# Editing a minibinder against a fungal Kre9/Knh1-like protein

The surface this binder covers is made of loops, rich in polar residues and prolines, beside strands that bear leucine and aromatic side chains. It belongs to a yeast cell wall synthesis Kre9/Knh1-like N-terminal domain-containing protein from Mycosphaerellaceae. All structures and binding outcomes here are computed predictions, not laboratory measurements.

Target sequence: MQLQLLFLSTLSLVSAYTKPQADPTWNALRLPDVTHPVTKGKPFTVTWDGTPKEVDGVTVSLVLCRGNSNTCKIDDKALVEKIPASDKSWTWNVPCDLKAGTAKTDSGYGMLVIVDGTGEFQYSTQFSVLDNAEGC

Starting minibinder, 93 residues: SLVYTEEERILIINTLVEILQENADEIRRKIRSEGQRKALKRAVQYAGLIAANQPELFVPALEKVFEVLANILGPEGAERIAQQVVERVRARQ

Predicted complex (target, then binder):
Amino acid sequence: MQLQLLFLSTLSLVSAYTKPQADPTWNALRLPDVTHPVTKGKPFTVTWDGTPKEVDGVTVSLVLCRGNSNTCKIDDKALVEKIPASDKSWTWNVPCDLKAGTAKTDSGYGMLVIVDGTGEFQYSTQFSVLDNAEGC
Amino acid sequence: SLVYTEEERILIINTLVEILQENADEIRRKIRSEGQRKALKRAVQYAGLIAANQPELFVPALEKVFEVLANILGPEGAERIAQQVVERVRARQ
Repeated sequence: MQLQLLFLSTLSLVSAYTKPQADPTWNALRLPDVTHPVTKGKPFTVTWDGTPKEVDGVTVSLVLCRGNSNTCKIDDKALVEKIPASDKSWTWNVPCDLKAGTAKTDSGYGMLVIVDGTGEFQYSTQFSVLDNAEGC
Repeated sequence: SLVYTEEERILIINTLVEILQENADEIRRKIRSEGQRKALKRAVQYAGLIAANQPELFVPALEKVFEVLANILGPEGAERIAQQVVERVRARQ
């Protein structure tokens, strides 16, 4: 049916997280950062700050941003969606197929913590993704 | 089509960041509050993210940066920075 094909097309284009909006009000992401890279195939605990007013009763999604530190490209899919902001951390099991990259270069990575619904966000400093030939 | 291409938006942001860094001592001297410093940092970060990801919001995001700069440097100072950005971007195209 024509309507079902249209809905199927729009569903494939729907973002699973709220796109970043103006006025980021949170503190910067604490980790990862330029001195704390992540390694393929290993866990890494992502951390962020927030006052009780900023985090209580709020969910966030974590999204990678790739490339130049000033103008990175955000991923279409989040690493994790709708987790409690009050947790202030989430453990990322870094996949082996994530492309290695170097902070402060066009191959570097950023992390966004984005408030679901409003799109308020904080952005990490760039971090590196290290190869893991032995564990990958 | 868009007013700016993706390459143009990225060039504008990178050039703006360069010029802000070159003027960092003057900007730091004229900041009157921690709130102004945070507002400038946030406005520049947002404009950069928007440049790559949400092109329809780029011009408003860039205007916000210059609004914050005008609050810090005065309107003449903000205009000087804007002219430097335009001039350097045009030289690099």

The binder's first helix lies along the target loop from Asn70 to Lys73. Its second helix meets that loop, the Pro20 to Pro24 loop, and target strand residues Leu112 and Phe121. Every edit is made to the current lead, initially the starting binder.

## 1. V17A/Y46L/G48K/A52R

Binder Val17 touches target Asn70, Tyr46 covers target Gln21, Ala22 and Phe121, and Gly48 and Ala52 sit by target Thr71. By the model, this design is far less likely to bind. No reliable pose emerges. Long side chains at 48 and 52 may crowd the loop, though the four edits cannot be separated.

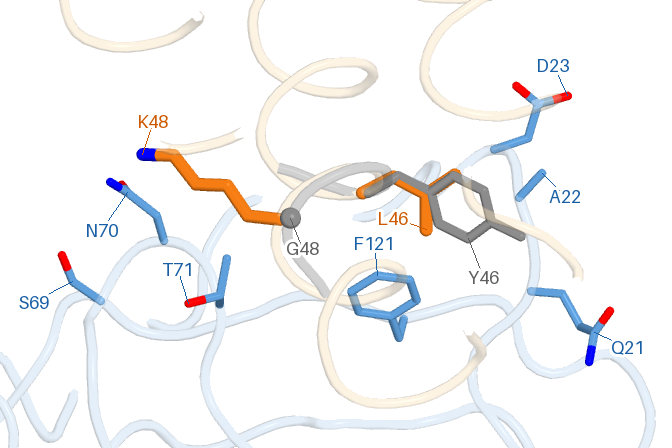
Y46L and G48K overlaid on the lead's pose near target Gln21, Asn70, Thr71 and Phe121, with old side chains gray, new ones orange and target residues blue. Each close-up shows one of several predicted models, with close polar atoms joined by dashes; only those that persist from model to model count as bonds in the text.

## 2. A52W

Binder Ala52 rests on target Thr71, and its backbone hydrogen-bonds to target Lys73. Tryptophan makes predicted binding much less likely. The binder cannot be placed with confidence, suggesting that the bulky ring does not fit where the chains approach so closely.

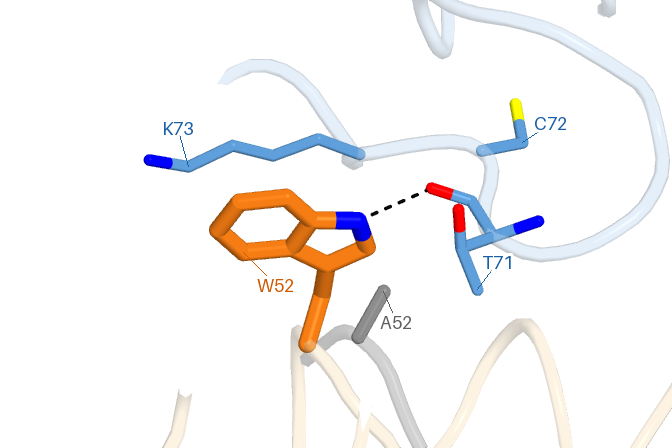
A52W beside target Thr71, Cys72 and Lys73.

## 3. I10Y/G48T/N53F

Binder Ile10 contacts target Thr71, Gly48 grazes it, and Asn53 hydrogen-bonds to the backbone of target Cys72 and Ile74. The model finds binding far less likely and settles on no clear pose. Phenylalanine cannot make the amide's hydrogen bonds, which is one plausible cause.

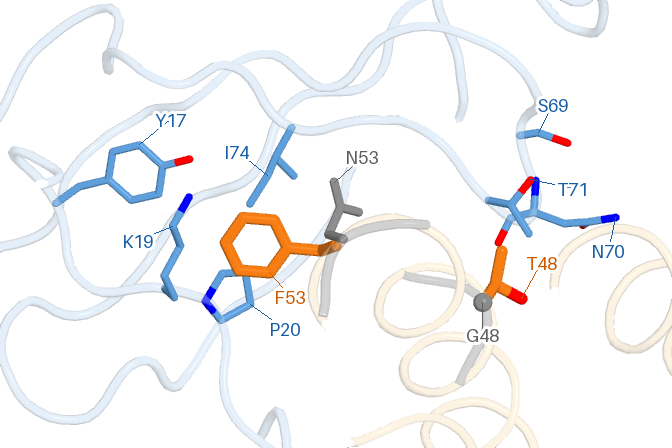
N53F and G48T overlaid on the lead's pose near target Asn70, Thr71 and Ile74.

## 4. N14T/Y46L/Q54L

Binder Asn14 hydrogen-bonds to target Asn70, Tyr46 lies on target Gln21, Ala22 and Phe121, and Gln54 brushes target Lys19 and Pro20. The result is less likely to bind, by the model. Leu54 sits more firmly on its neighbours, but Thr14 loses the hydrogen bond, and Leu46 trades target Gln21 and Ala22 for Pro24. Binder Ile13 also leaves target Thr71, and Leu49 leaves target Pro20, so the losses probably outweigh the gains.

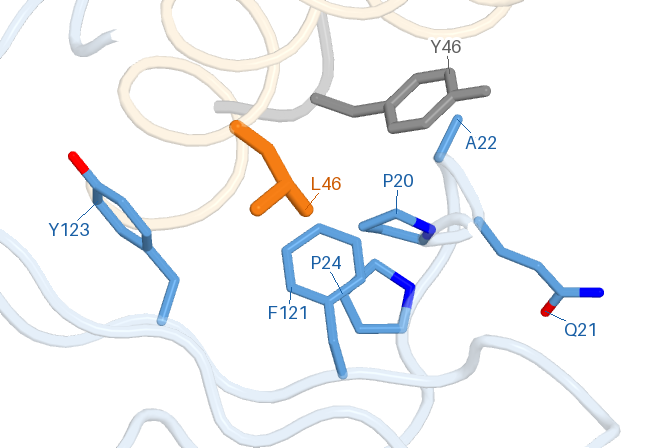
Y46L among target Gln21, Ala22, Pro24 and Phe121.

## 5. R42Y

Binder Arg42 leans on target Pro24 and hydrogen-bonds to its backbone. The predicted likelihood of binding is about unchanged, and the edit is not kept. Tyr42 lies against target Asp23 and Pro24, perhaps offsetting the lost bond.

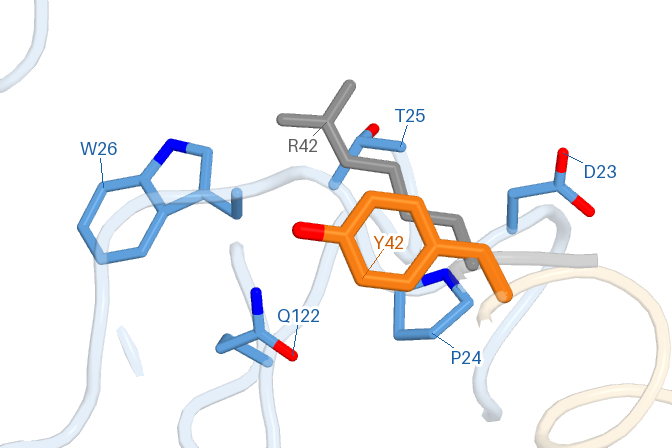
R42Y near target Asp23, Pro24 and Trp26.

## 6. R42Y/Y46W/L49Q/A51L

Binder Arg42 meets target Pro24, Tyr46 and Leu49 share target Phe121, and Ala51 skims target Thr71. This combination is much less likely to bind in the model, and its placement is uncertain. R42Y was neutral alone, so suspicion falls on the others, including a polar glutamine facing a hydrophobic patch.

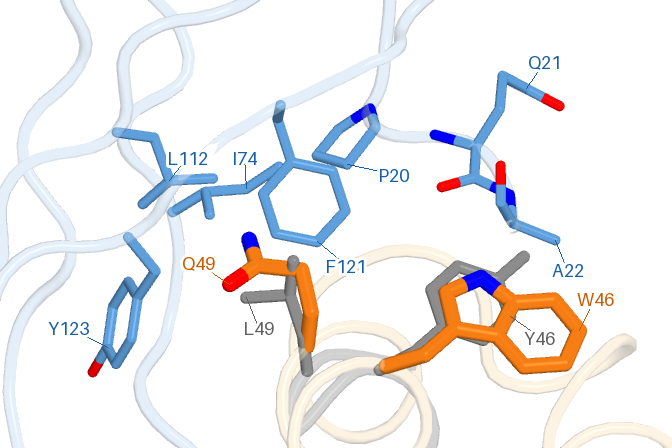
L49Q and Y46W overlaid on the lead's pose near target Pro20, Leu112 and Phe121.

## 7. I10A/N14L/L49D

Binder Ile10 and Asn14 engage target Thr71 and Asn70 respectively, while Leu49 nestles against target Pro20, Leu112 and Phe121. Modelled binding becomes far less likely, with no dependable pose. Burying a charged aspartate is probably costly, and the first-helix edits may add to the damage.

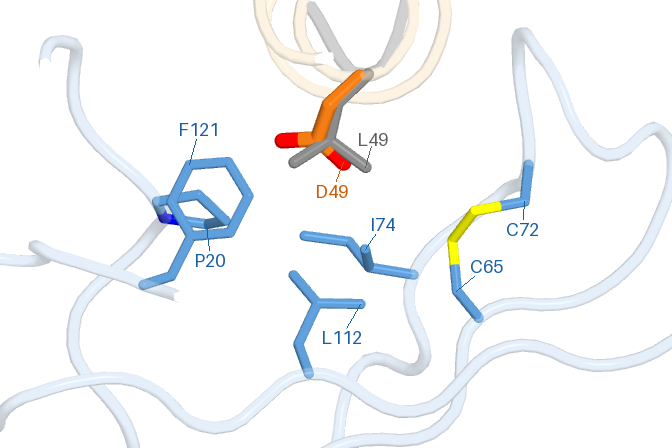
L49D overlaid on the lead's pose near target Pro20, Leu112 and Phe121.

## 8. Q45F

Binder Gln45, on the second helix, has no lasting contact with the target. With phenylalanine, the design is more likely to bind, by the model. The ring meets target Leu112, Phe121 and Tyr123, the binder shifts, and its Gln54 settles against target Lys19. Covering hydrophobic strand surface likely explains the gain. This becomes the current lead.

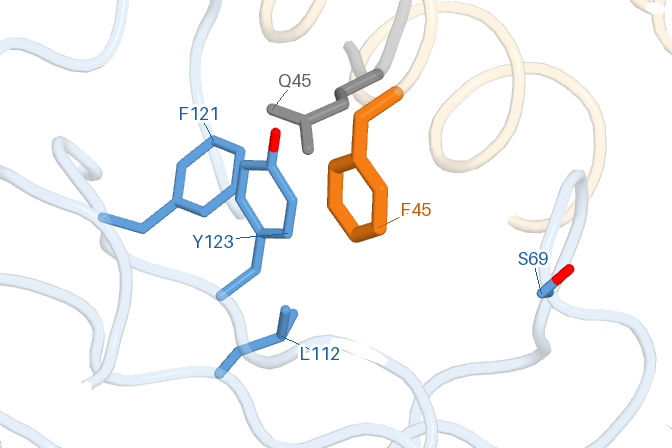
Q45F with target Leu112, Phe121 and Tyr123.

## 9. K38L/Y46W/L49A

Binder Lys38 just reaches target Asn27, Tyr46 spans target Pro20 to Ala22 and Phe121, and Leu49 contacts target Pro20 and Leu112. The model rates this design far less likely to bind and cannot position it reliably. Alanine may leave a cavity, or tryptophan may be too large.

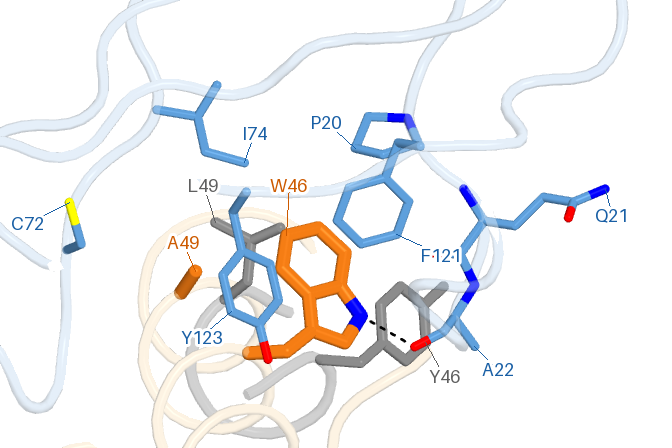
Y46W and L49A near target Pro20, Gln21, Ala22 and Phe121.

## 10. R42G/Y46F/L57K/V59E

Binder Arg42 now touches target Pro24 and bonds to the backbone of target Trp26, while Tyr46 covers target Pro20 to Ala22 and Phe121. Leu57 and Val59, on the binder's third helix, have no regular partners. Predicted binding is more likely, and all four edits enter the current lead.

Phe46 keeps the tyrosine's contacts and adds target Asp23, and Lys57 hydrogen-bonds to target Gln21. Gly42 hardly reaches the target, and Glu59 has no stable contact. The new contacts at 46 and 57 may be responsible, but neither edit is tested alone.

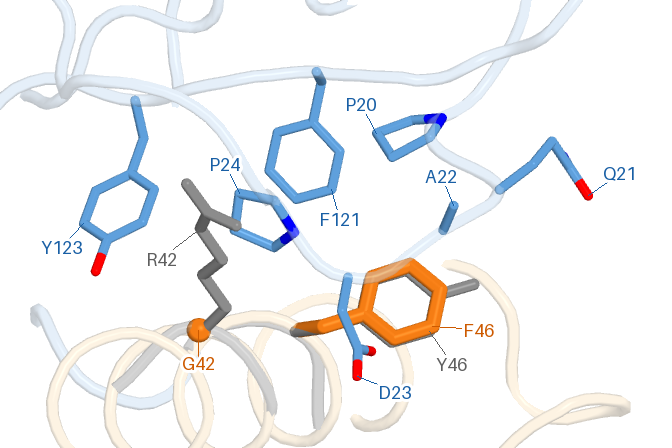
Y46F and R42G near target Pro20 to Pro24 and Phe121.

## 11. Q54L

In the current lead, loop residue Gln54 rests on target Lys19 and hydrogen-bonds to target Gln21 and the Pro20 backbone. Leucine leaves the design far less likely to bind, by the model. Only the Lys19 contact survives, which suggests that the amide's hydrogen bonds matter here.

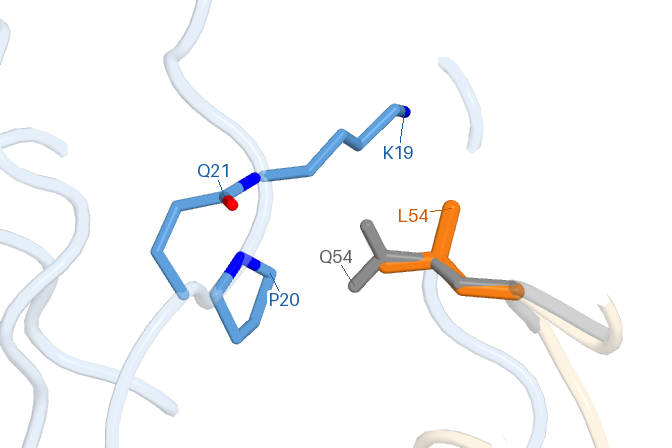
Q54L beside target Lys19, Pro20 and Gln21.

## 12. E7D

Binder Glu7, on the first helix, makes no persistent target contact. The model finds the design about as likely to bind, so the current lead stands. Asp7 keeps the charge and also lacks a partner, consistent with a neutral edit.

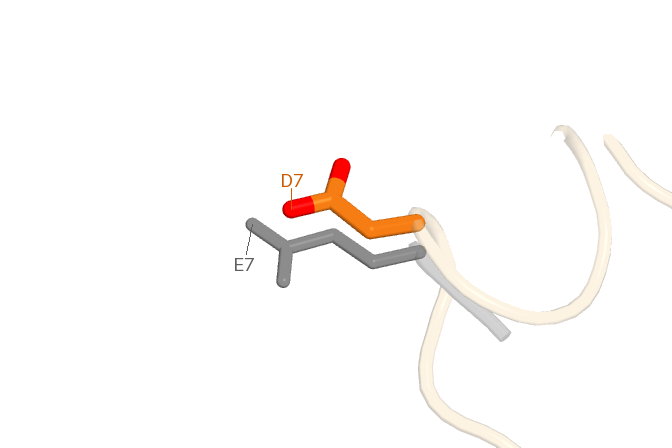
E7D, with no target residue close enough to draw.

## 13. G48H/N53Y/Q54Y

Binder Gly48 grazes target Asn70 and Thr71, Asn53 bonds to target Cys72 and Ile74, and Gln54 bonds to target Pro20 and Gln21. Binding is predicted to be much less likely, and no convincing pose appears. The rings probably crowd the loops while removing hydrogen bonds.

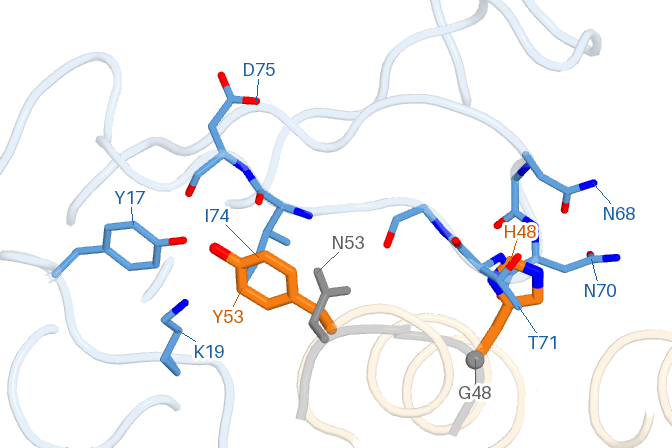
N53Y and G48H overlaid on the lead's pose near target Asn70, Thr71, Cys72 and Ile74.

## 14. R28E/I50A/K64R

Binder Arg28 has no stable target contact, Ile50 brushes target Pro20, and Lys64, on the third helix, forms a salt bridge with target Asp23. By the model, this design is more likely to bind, and it becomes the current lead.

Arg64 keeps the salt bridge and also lies against Asp23, while Glu28 and Ala50 make no lasting contact. Elsewhere, binder Ile13 gains target Asn70, Phe45 gains target Cys72, and the Lys41 backbone bonds to target Tyr123, although Leu49 loses target Leu112. Arginine's broad charged group may help, as may a subtle resettling, but no single edit can take the credit.

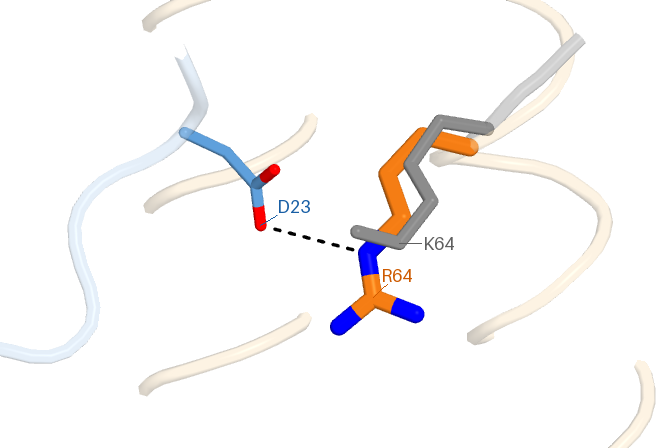
K64R beside target Asp23.

## 15. I10E/K41Q/A52Y

Binder Ile10 and Ala52 both touch target Thr71, and the backbones of Ala52 and Lys41 bond to target Lys73 and Tyr123 respectively. The modelled chance of binding falls sharply. Gln41 keeps its bond, but Glu10 scarcely reaches Thr71, and Tyr52 only leans on Lys73. Binder Glu6 also loses its salt bridge to target Lys73. Bulk at 52 may again be pushing the loop away.

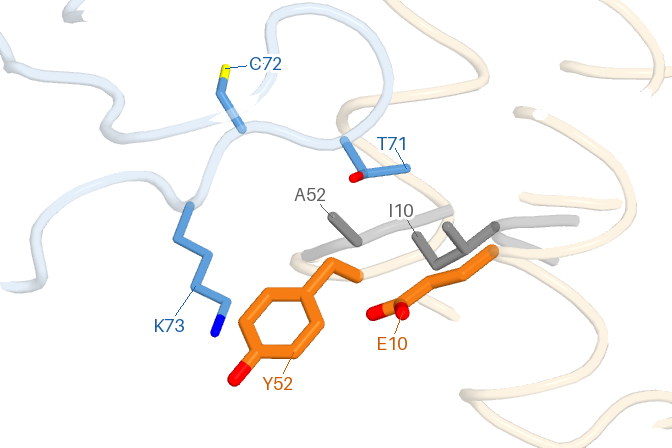
A52Y and I10E near target Thr71, Cys72 and Lys73.

## 16. G48T/L49F/N53E

Binder Gly48 skims target Asn70 and Thr71, Leu49 contacts target Pro20, Ile74 and Phe121, and Asn53 bonds to the backbone of target Cys72 and Ile74. The design is far less likely to bind, by the model, and has no trustworthy pose. All three side chains grow, and glutamate cannot donate hydrogen bonds as asparagine does, so both fit and chemistry may suffer.

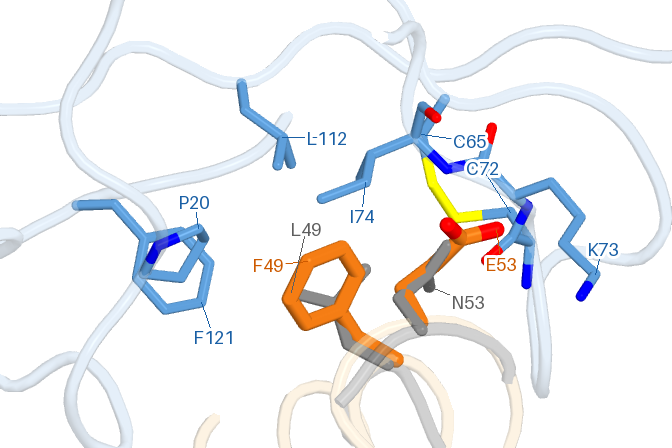
L49F and N53E overlaid on the lead's pose near target Pro20, Cys72, Ile74 and Phe121.

## What this target wants from a binder

Design 14 is the best overall, carrying R28E/R42G/Q45F/Y46F/I50A/L57K/V59E/K64R. The model finds it far more likely to bind than the start and is confident of its interface.

Final sequence: SLVYTEEERILIINTLVEILQENADEIERKIRSEGQRKALKGAVFFAGLAAANQPEKFEPALERVFEVLANILGPEGAERIAQQVVERVRARQ

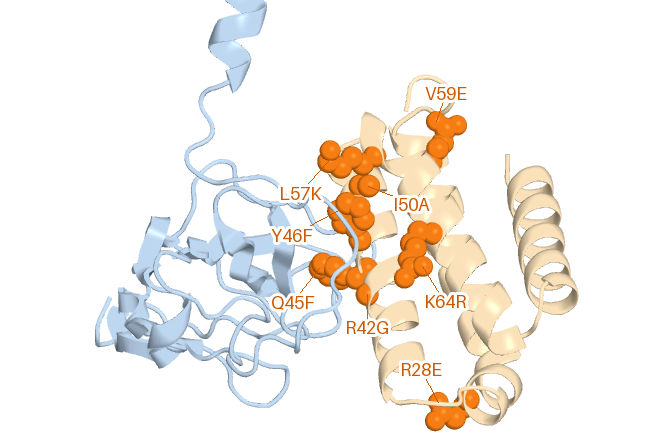
The final complex, with the target pale blue, the binder pale orange and side chains that differ from the start as orange spheres.

The predictions favor a hydrophobic centre on the binder's second helix. Phe45, the only gain shown by a single edit, covers target Leu112, Phe121 and Tyr123, while Phe46 and Leu49 bridge target Pro20 and Phe121.

Around that centre, they favor polar partners for the loops: binder Asn53 and Gln54 for the target backbone, Lys57 for target Gln21, Arg64 for target Asp23 and Glu6 for target Lys73. Aliphatic binder residues Ile10, Ile13 and Val17 line target Asn70 and Thr71.

The clearest things to avoid are a large side chain at binder position 52 and leucine in place of Gln54. Designs that enlarge Gly48, replace Leu49 or Asn53, or put leucine or tryptophan at 46 are also predicted to fare worse, though those edits appear only in combinations.